The target is a response regulator transcription factor from Streptomyces: MSHREIEVVRLLAEGRSNRAIAEALYLSEATVKTHLVRVHRKLRVDNRAAAVSAAVRRGLLELT

The starting antibody Fv, numbered sequentially along each chain, with H: and L: marking its heavy and light residues and target residues left unprefixed, is: VH: QVQLVQSGAEVKKPGSSVKVSCKASGGSFSKYAFSWVRQAPGQGLEYLGWIIPILDTTKYNEKFKGRVTITADKSTSTAYMELSSLRSEDTAVYYCARRGFSRLDPGNGLAYWGQGTMVTVSS VL: DVVMTQSPLSLPVTLGQPASISCRSSQSLDDGDGDYYLYWFQQRPGQSPRRLIYKVSNRDSGVPDRFSGSGSGTDFTLKISRVEAEDVGVYYCMQEIDPPLTFGQGTKLEIK

Structure prediction before any mutation:
């Protein structure tokens, strides 16, 4: 996953909405949705909770 | 140093259940995935499922979905695997395993393994 | 499920000679960014599995440099440049790209 995609997943893990993620990263909501489609494809998942879990399990995301 | 210590061997009757424990030490517990893998005598490795305690999420191998339950107790740093409706073919060594750290111990996968727990199912 | 197929399943080797174990997956193991989620484990007689190699070619700490991994796509190889007596055991490949995690059947390495 790209650096930007990892940042999106980290904010997902904090429970943030697409709008909140877009605001935090200075992106449009449309751009956040595009990143999430790519994230779901690369992690082979179909929902947000599964994306966070897969990223943690694969060592792409370290929770605090 | 991460260590995984499992509960002792068990002998069970068909139709009963078994619950195996896996106590983790030497690192944080709740933020890492813990997986369960079994090995029947003379056979290969078979994955059962995993848990990430801080997320309270599990994923099971569909082969075992109706019979396997994986839980964790964060206060004791212990993961559990329970297999119900035991059959003779469930006789195996059951292992717990944890992924490695990304920063200090690079890599993922099943980096740390418990010593295994022999579960024998016999009449 | 991703099927992992190892060959050979039995590998008798003379001490000091090289050994090679093949692992083939039913799907590509990459995440679309060139990272391959393929792992190798060694299980010595009577012991728990031990990870040797993570993500195709990265040796774990304490693993001798005579062990090496390579491959891409669906074809992967574990090599031992010079087999030693302590290398006796069963070797497994595993994929971590798509749950459930799946292992190859295992390759039993024995000294002739």
């Amino acid at each position: 996953m790209s650096h930007r995609e990892i940042e999106v997943v980290r904010l997902l893990a904090e429970g943030r909405s697409n709008r909140a993620i877009a605001e935090a990263l200075y992106l449009s909501e449309a751009t956040v949705k595009t990143h999430l489609v790519r994230v779901h494809r690369k992690l082979r998942v179909d929902n947000r909770a599964a994306a966070v879990s897969a990223a943690v399990r694969r060592g792409l995301l370290e929770l605090t | 140093q991460v260590q995984l210590v499992q509960s002792g061997a068990e002998v069970k009757k068909p139709g009963s259940s078994v619950k195996v424990s896996c106590k983790a030490s030497g690192g944080s517990f709740s933020k890492y995935a813990f997986s369960w893998v079994r090995q029947a005598p003379g056979q290969g490795l078979e994955y059962l499922g995993w848990i990430i305690p801080i997320l309270d999420t599990t994923k099971y191998n569909e082969k075992f979905k109706g019979r396997v339950t994986i839980t964790a107790d964060k206060s004791t740093s212990t993961a559990y695997m329970e297999l119900s409706s035991l059959r003779s073919e469930d006789t195996a060594v059951y292992y717990c395993a944890r992924r490695g750290f990304s920063r200090l111990d690079p890599g993922n996968g099943l980096a740390y393994w418990g010593q295994g727990t022999m579960v024998t199912v016999s009449s | 499920d991703v099927v992992m197929t190892q060959s050979p399943l039995s590998l008798p080797v003379t001490l000091g000679q090289p050994a090679s174990i093949s692992c083939r997956s039913s799907q590509s193991l990459d995440d679309g960014d060139g990272d391959y989620y393929l792992y190798w484990f060694q299980q010595r007689p009577g012991q728990s599995p031990r990870r040797l190699i993570y993500k195709v070619s990265n040796r774990d700490s304490g693993v001798p440099d005579r062990f090496s991994g390579s491959g891409s796509g669906t074809d992967f190889t574990l090599k031992i440049s010079r087999v030693e007596a302590e290398d006796v055991g069963v070797y497994y490949c595993m994929q971590e790209i798509d749950p459930p995690l799946t292992f190859g059947q295992g390759t039993k390495l024995e000294i002739k």

Every structure and every effect on binding described here is computed, not measured.

## Trial 1: Position L:98

Is L:D98E bad news for binding? No, the prediction is neutral, and the starting design remains the running best. In CDR-L3, L:D98 rests against the target's R44. The longer glutamate keeps that contact and adds a salt bridge, but the new pairing brings no clear benefit.

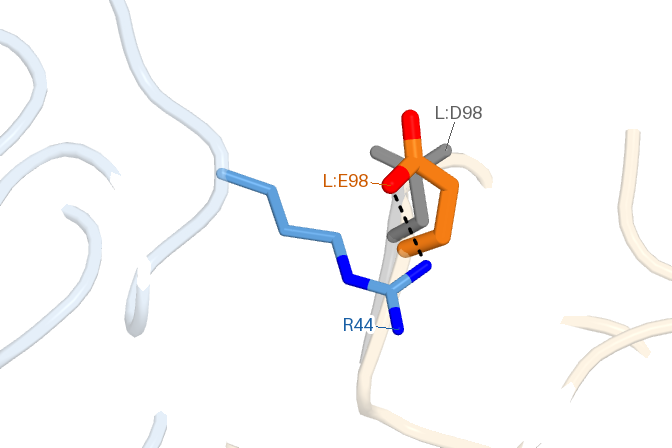
L:D98E is shown with the old side chain in gray, the new one in orange and the target's R44 in blue. These views use one predicted model apiece and draw its polar contacts as dashes; some don't hold up in repeat predictions, and the text doesn't count them.

## Trial 2: Neighbors in CDR-L3

Is it true that L:D98E/L:P99E would leave binding unaffected? No, predicted binding rises, and this becomes the running best. L:E98 again pairs with R44, while L:E99 forms a salt bridge with R57, which the proline only grazed. A hydrogen bond from H:T57 to S53 drops out of this model. Since L:D98E alone is neutral, the gain probably depends on the new acid beside R57.

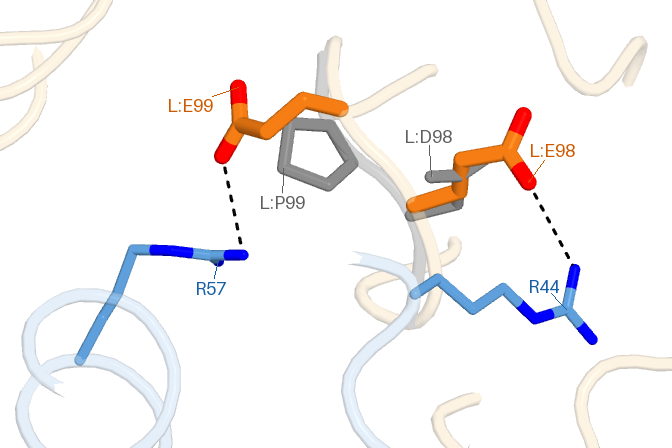
L:D98E/L:P99E is shown with the target's R44 and R57.

## Trial 3: Position H:99

Is the H:R99Q variant a weaker or stronger partner for the target? Much stronger, by prediction, and the mutation is carried forward. In CDR-H3, the arginine hydrogen-bonds to the V56 backbone and lies against R57 and G59. Glutamine bonds to the backbones of both V56 and R57, and nearby H:F101 settles onto G59, L61 and E62. Removing a positive charge next to R57 may also help.

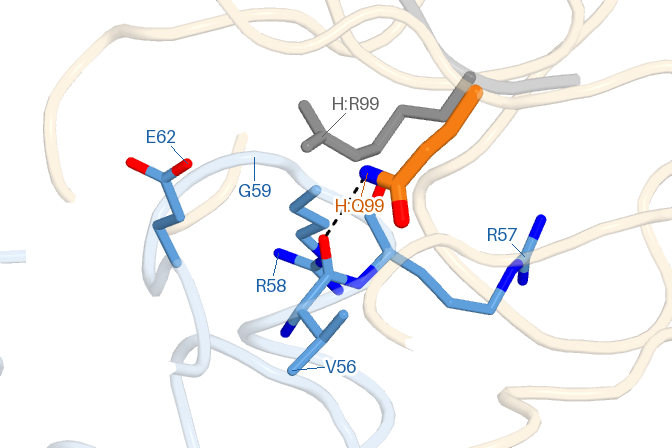
H:R99Q is shown with the target's V56, R57, R58, G59 and E62.

## Trial 4: Position L:97

Does L:I97T damage binding? It does; predicted binding suffers, so isoleucine stays. This CDR-L3 residue keeps its backbone hydrogen bond to R58, but the smaller, polar threonine no longer leans on R44, and L:Q27 loses its hydrogen bond to that arginine. Isoleucine may be the better match for the hydrocarbon stem of R44.

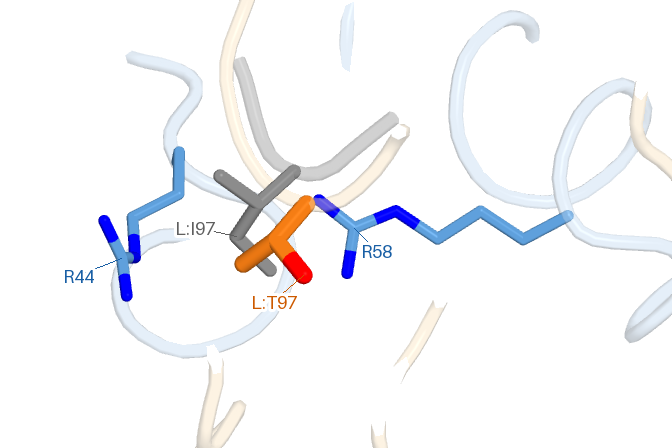
L:I97T is shown with the target's R44 and R58.

## Trial 5: Along CDR-H2

Would H:I52A/H:L55V/H:T57N strengthen the binder's grip? No, the modelled grip weakens greatly, and the running best stands. H:I52 covers S53 and V56, whereas alanine hardly reaches V56. H:V55 touches V52 in place of L63, and H:N57 hydrogen-bonds to S53, as threonine does in the running best. H:Y47 and L:E96 gain contacts with R57, but the H:K31 salt bridge to E62 breaks. Reduced hydrophobic contact is a plausible cause, though no mutation is isolated.

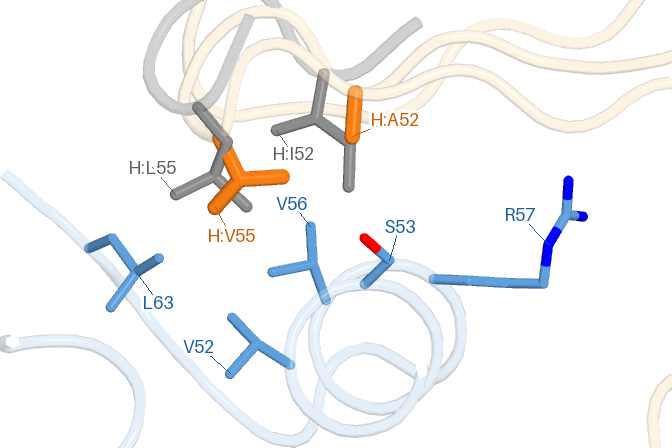
H:I52A/H:L55V is shown with the target's V52, S53, V56, R57 and L63.

## Trial 6: CDR-H1 and CDR-L1

Frankly, is H:S35R/L:D31I bad news for binding? Yes, predicted binding suffers badly, and neither mutation is kept. H:S35 only brushes R57, and arginine there brings two positive charges together. L:I31 fits more closely against K42 and R58 than the aspartate does, but its neighbors L:S28 and L:D33 lose hydrogen bonds to R44 and M1, respectively. Repulsion and a disturbed CDR-L1 could both contribute.

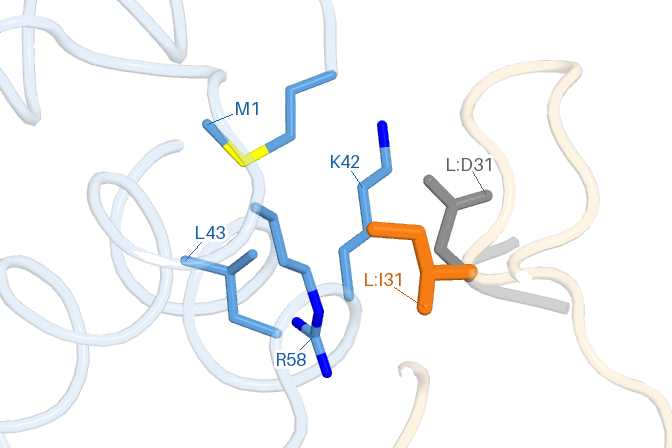
L:D31I is shown with the target's M1, K42, L43 and R58.

## Trial 7: Across the heavy-chain loops

Is it true that H:A33V/H:I52A/H:F101V would leave binding unaffected? No, computed binding drops sharply, so the set is discarded. In CDR-H1, H:V33 adds V56 to alanine's contact with R57. However, H:A52 largely lets go of S53 and V56, and H:V101 retains G59 without reaching L61 or E62. The H:K31 salt bridge also disappears. Shrinking two hydrophobic side chains may cost more than enlarging one returns.

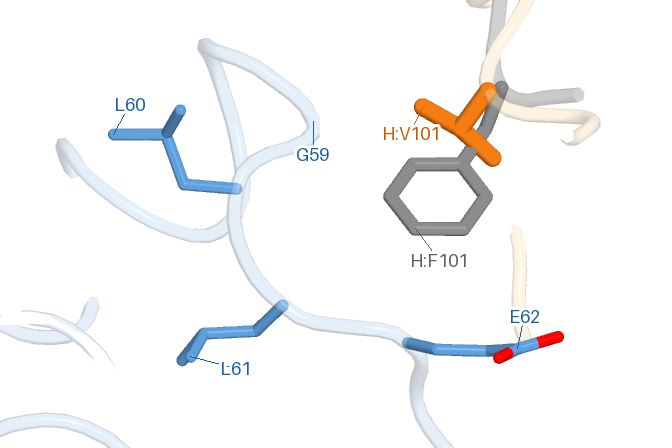
H:F101V is shown with the target's G59, L60, L61 and E62.

## Trial 8: CDR-H3 and CDR-L3

Is the H:F101V/L:I97T/L:E99D variant a weaker or stronger partner? Weaker, the prediction suggests, and the running best is unchanged. Here L:T97 preserves the contacts with R44 and R58, and L:D99 still pairs with R57. The clearest loss is at H:101, where valine merely skims E62 instead of spanning G59, L61 and E62, although the blame may be shared.

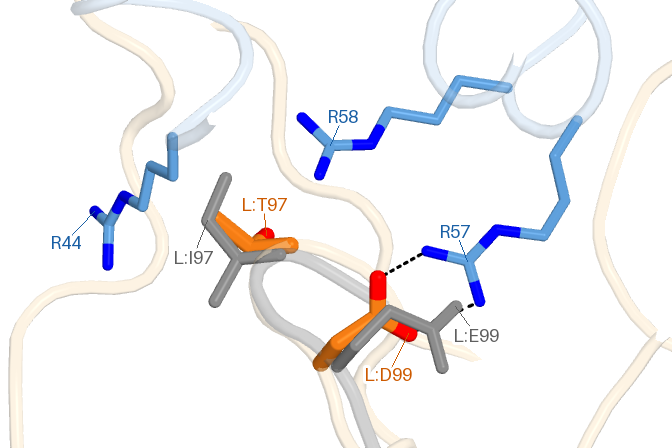
L:I97T/L:E99D is shown with the target's R44, R57 and R58.

## Trial 9: Position L:99

Would L:E99I tighten the hold on the target? No, it loosens the predicted hold, and glutamate stays. Isoleucine lies against R57 but cannot replace the salt bridge. Together with the earlier move from proline to glutamate, this suggests that negative charge matters more here than contact alone.

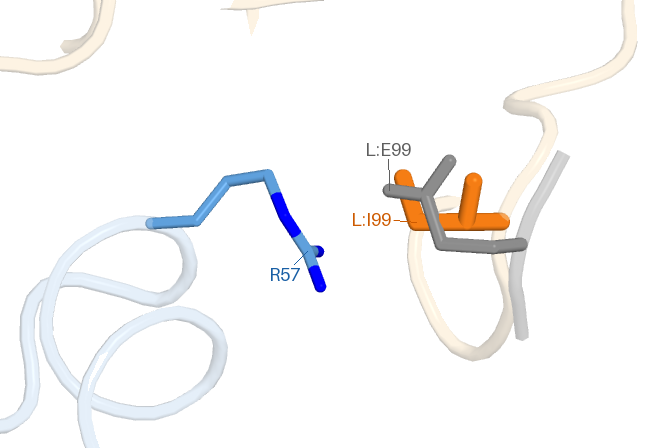
L:E99I is shown with the target's R57.

## Trial 10: CDR-H2 and CDR-H3

Is H:I52V/H:F101V bad news for binding? Yes, modelled binding falls, and both mutations are dropped. One carbon shorter than isoleucine, H:V52 holds V56 but loses S53. H:V101 makes no lasting contact, vacating the target loop that the aromatic ring covered. Both positions seem to benefit from bulk, though their effects cannot be separated here.

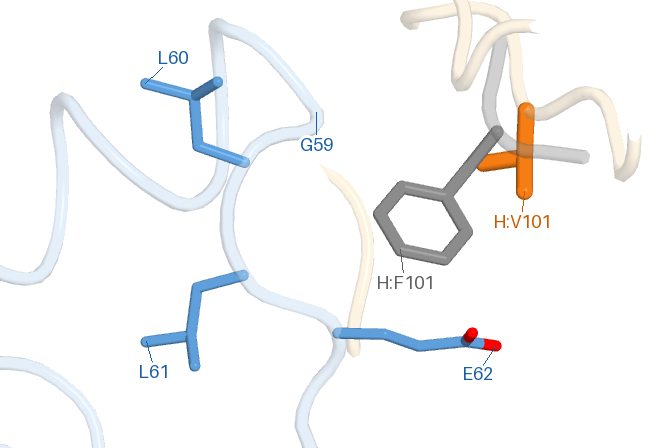
H:F101V is shown with target residues G59 through E62.

## Trial 11: Position L:33

Is it true that L:D33L would make no difference to binding? No, predicted binding falls steeply, so aspartate is retained. From CDR-L1, L:D33 forms a salt bridge with K42 and a hydrogen bond to the M1 backbone. Leucine touches both residues but can make neither bond. Those polar links apparently outweigh any repulsion between the aspartate and the target's nearby E5.

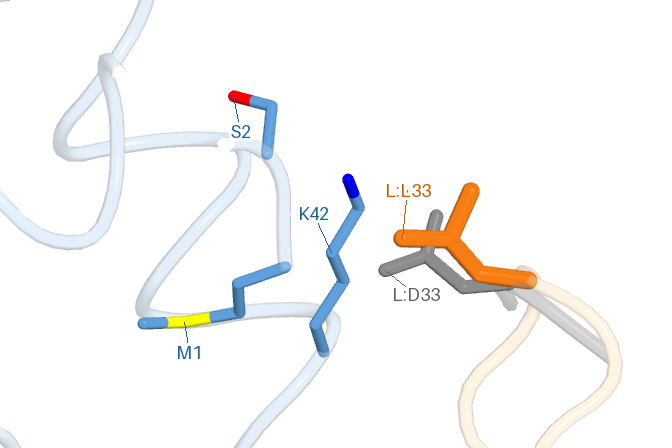
L:D33L is shown with the target's M1, S2 and K42.

## Trial 12: Position L:35

Is the L:D35N variant a weaker or stronger partner? Neither, by prediction, and the running best stays. Neither aspartate nor asparagine consistently reaches the target from this CDR-L1 position, which probably explains why removing the charge matters so little.

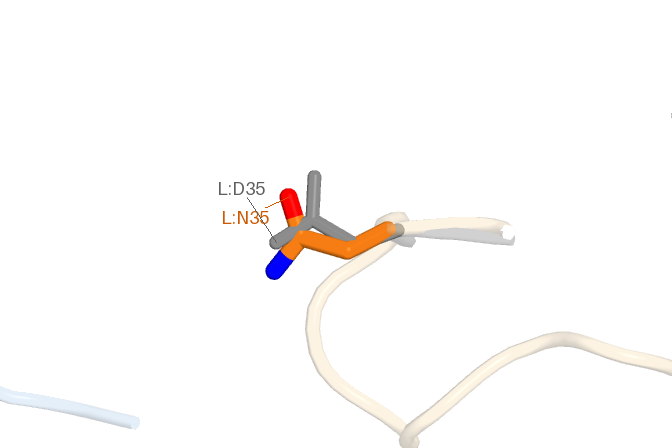
L:D35N is shown with no target residue close enough to draw.

## Trial 13: CDR-H1, CDR-H2 and CDR-L1

Does H:K31F/H:T57A/L:D31E damage binding? It does, severely in the prediction, and the variant is set aside. In the running best, H:K31 pairs with E62 and touches L63, H:T57 hydrogen-bonds to S53, and L:D31 makes only glancing contacts. Phenylalanine and alanine lack the groups for those polar bonds, but the variant cannot be placed reliably on the target, so its contacts are unknown.

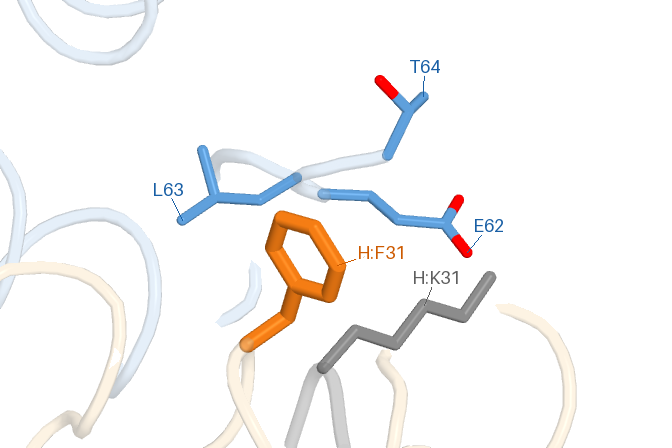
H:K31F is shown with the target's E62, L63 and T64.

## Trial 14: CDR-H3 and CDR-L1

Would H:N108D/L:D31Y/L:D33T strengthen the grip? No, the computed grip is far weaker, and nothing carries forward. Beforehand, H:N108 rests on R58, L:D31 sits at the fringe of the interface, and L:D33 holds M1 and K42. Losing the charge at L:33 may hurt, as it seems to with leucine, but the new complex is too uncertain to supply an explanation.

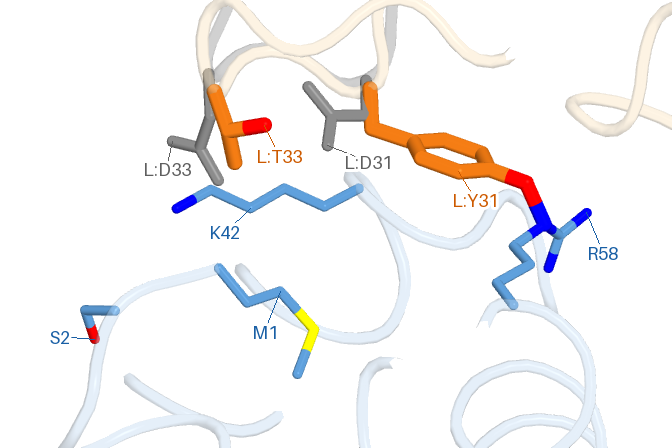
L:D31Y/L:D33T is shown with the target's M1, S2, K42 and R58.

## Trial 15: CDR-L1 and CDR-L3

Plainly put, is L:D35N/L:E98D/L:L101G bad news for binding? No, good news: predicted binding rises, making this the running best. L:N35 remains out of contact, L:D98 gives up the R44 salt bridge, and glycine removes the contact between L:L101 and R57. Meanwhile, framework residue H:Y47 gains a hydrogen bond to R57, L:E99 nestles against that arginine, and H:L55 reaches V52. Removing leucine may make room around R57, but that mutation is not tested alone.

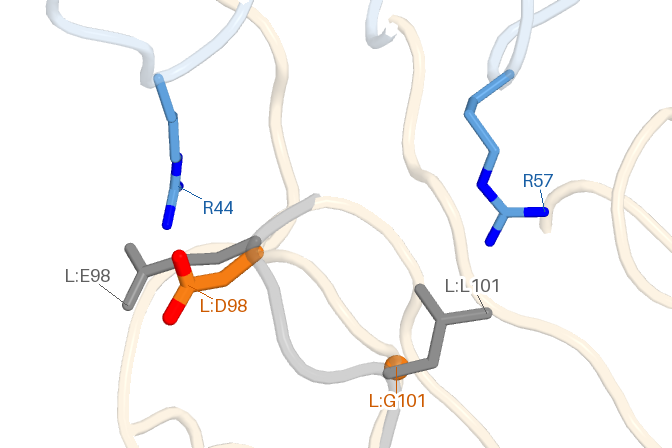
L:E98D/L:L101G is shown with the target's R44 and R57.

## What does this target want from a binder?

The overall best design, H:R99Q/L:D35N/L:P99E/L:L101G, is predicted to bind far better than the start: VH: QVQLVQSGAEVKKPGSSVKVSCKASGGSFSKYAFSWVRQAPGQGLEYLGWIIPILDTTKYNEKFKGRVTITADKSTSTAYMELSSLRSEDTAVYYCARQGFSRLDPGNGLAYWGQGTMVTVSS VL: DVVMTQSPLSLPVTLGQPASISCRSSQSLDDGDGNYYLYWFQQRPGQSPRRLIYKVSNRDSGVPDRFSGSGSGTDFTLKISRVEAEDVGVYYCMQEIDEPGTFGQGTKLEIK

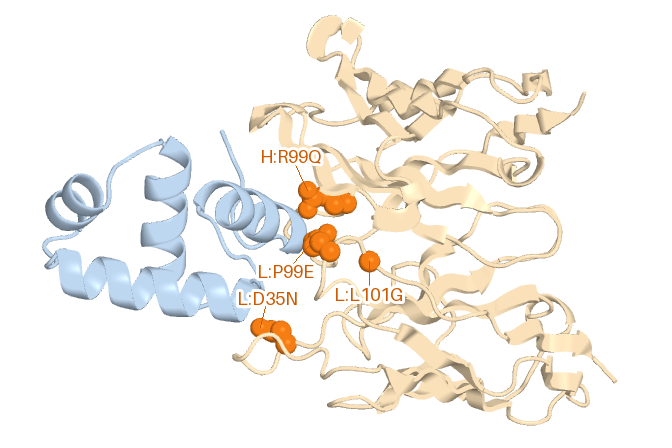
The final complex is shown with the target in pale blue, the binder in pale orange and the side chains that differ from the start as orange spheres.

The predictions favor an acidic, polar setting for the target's R57: salt bridges from L:E96 and L:E99 and a hydrogen bond from H:Y47, with H:W50 alongside. They also favor neutral glutamine at H:99 for the V56 and R57 backbones, aspartate at L:33 for M1 and K42, and isoleucine at L:97 against R44.

Combined mutations suggest keeping large hydrophobic side chains at H:52 and H:101, over S53 and V56 and along the G59 to E62 loop, as well as lysine at H:31 for E62. Acids at L:35 and a salt bridge from L:98 appear dispensable. The models argue against placing positive charge beside R57, shrinking the heavy chain's hydrophobic contacts, or trading the acids at L:33 and L:99 for nonpolar residues.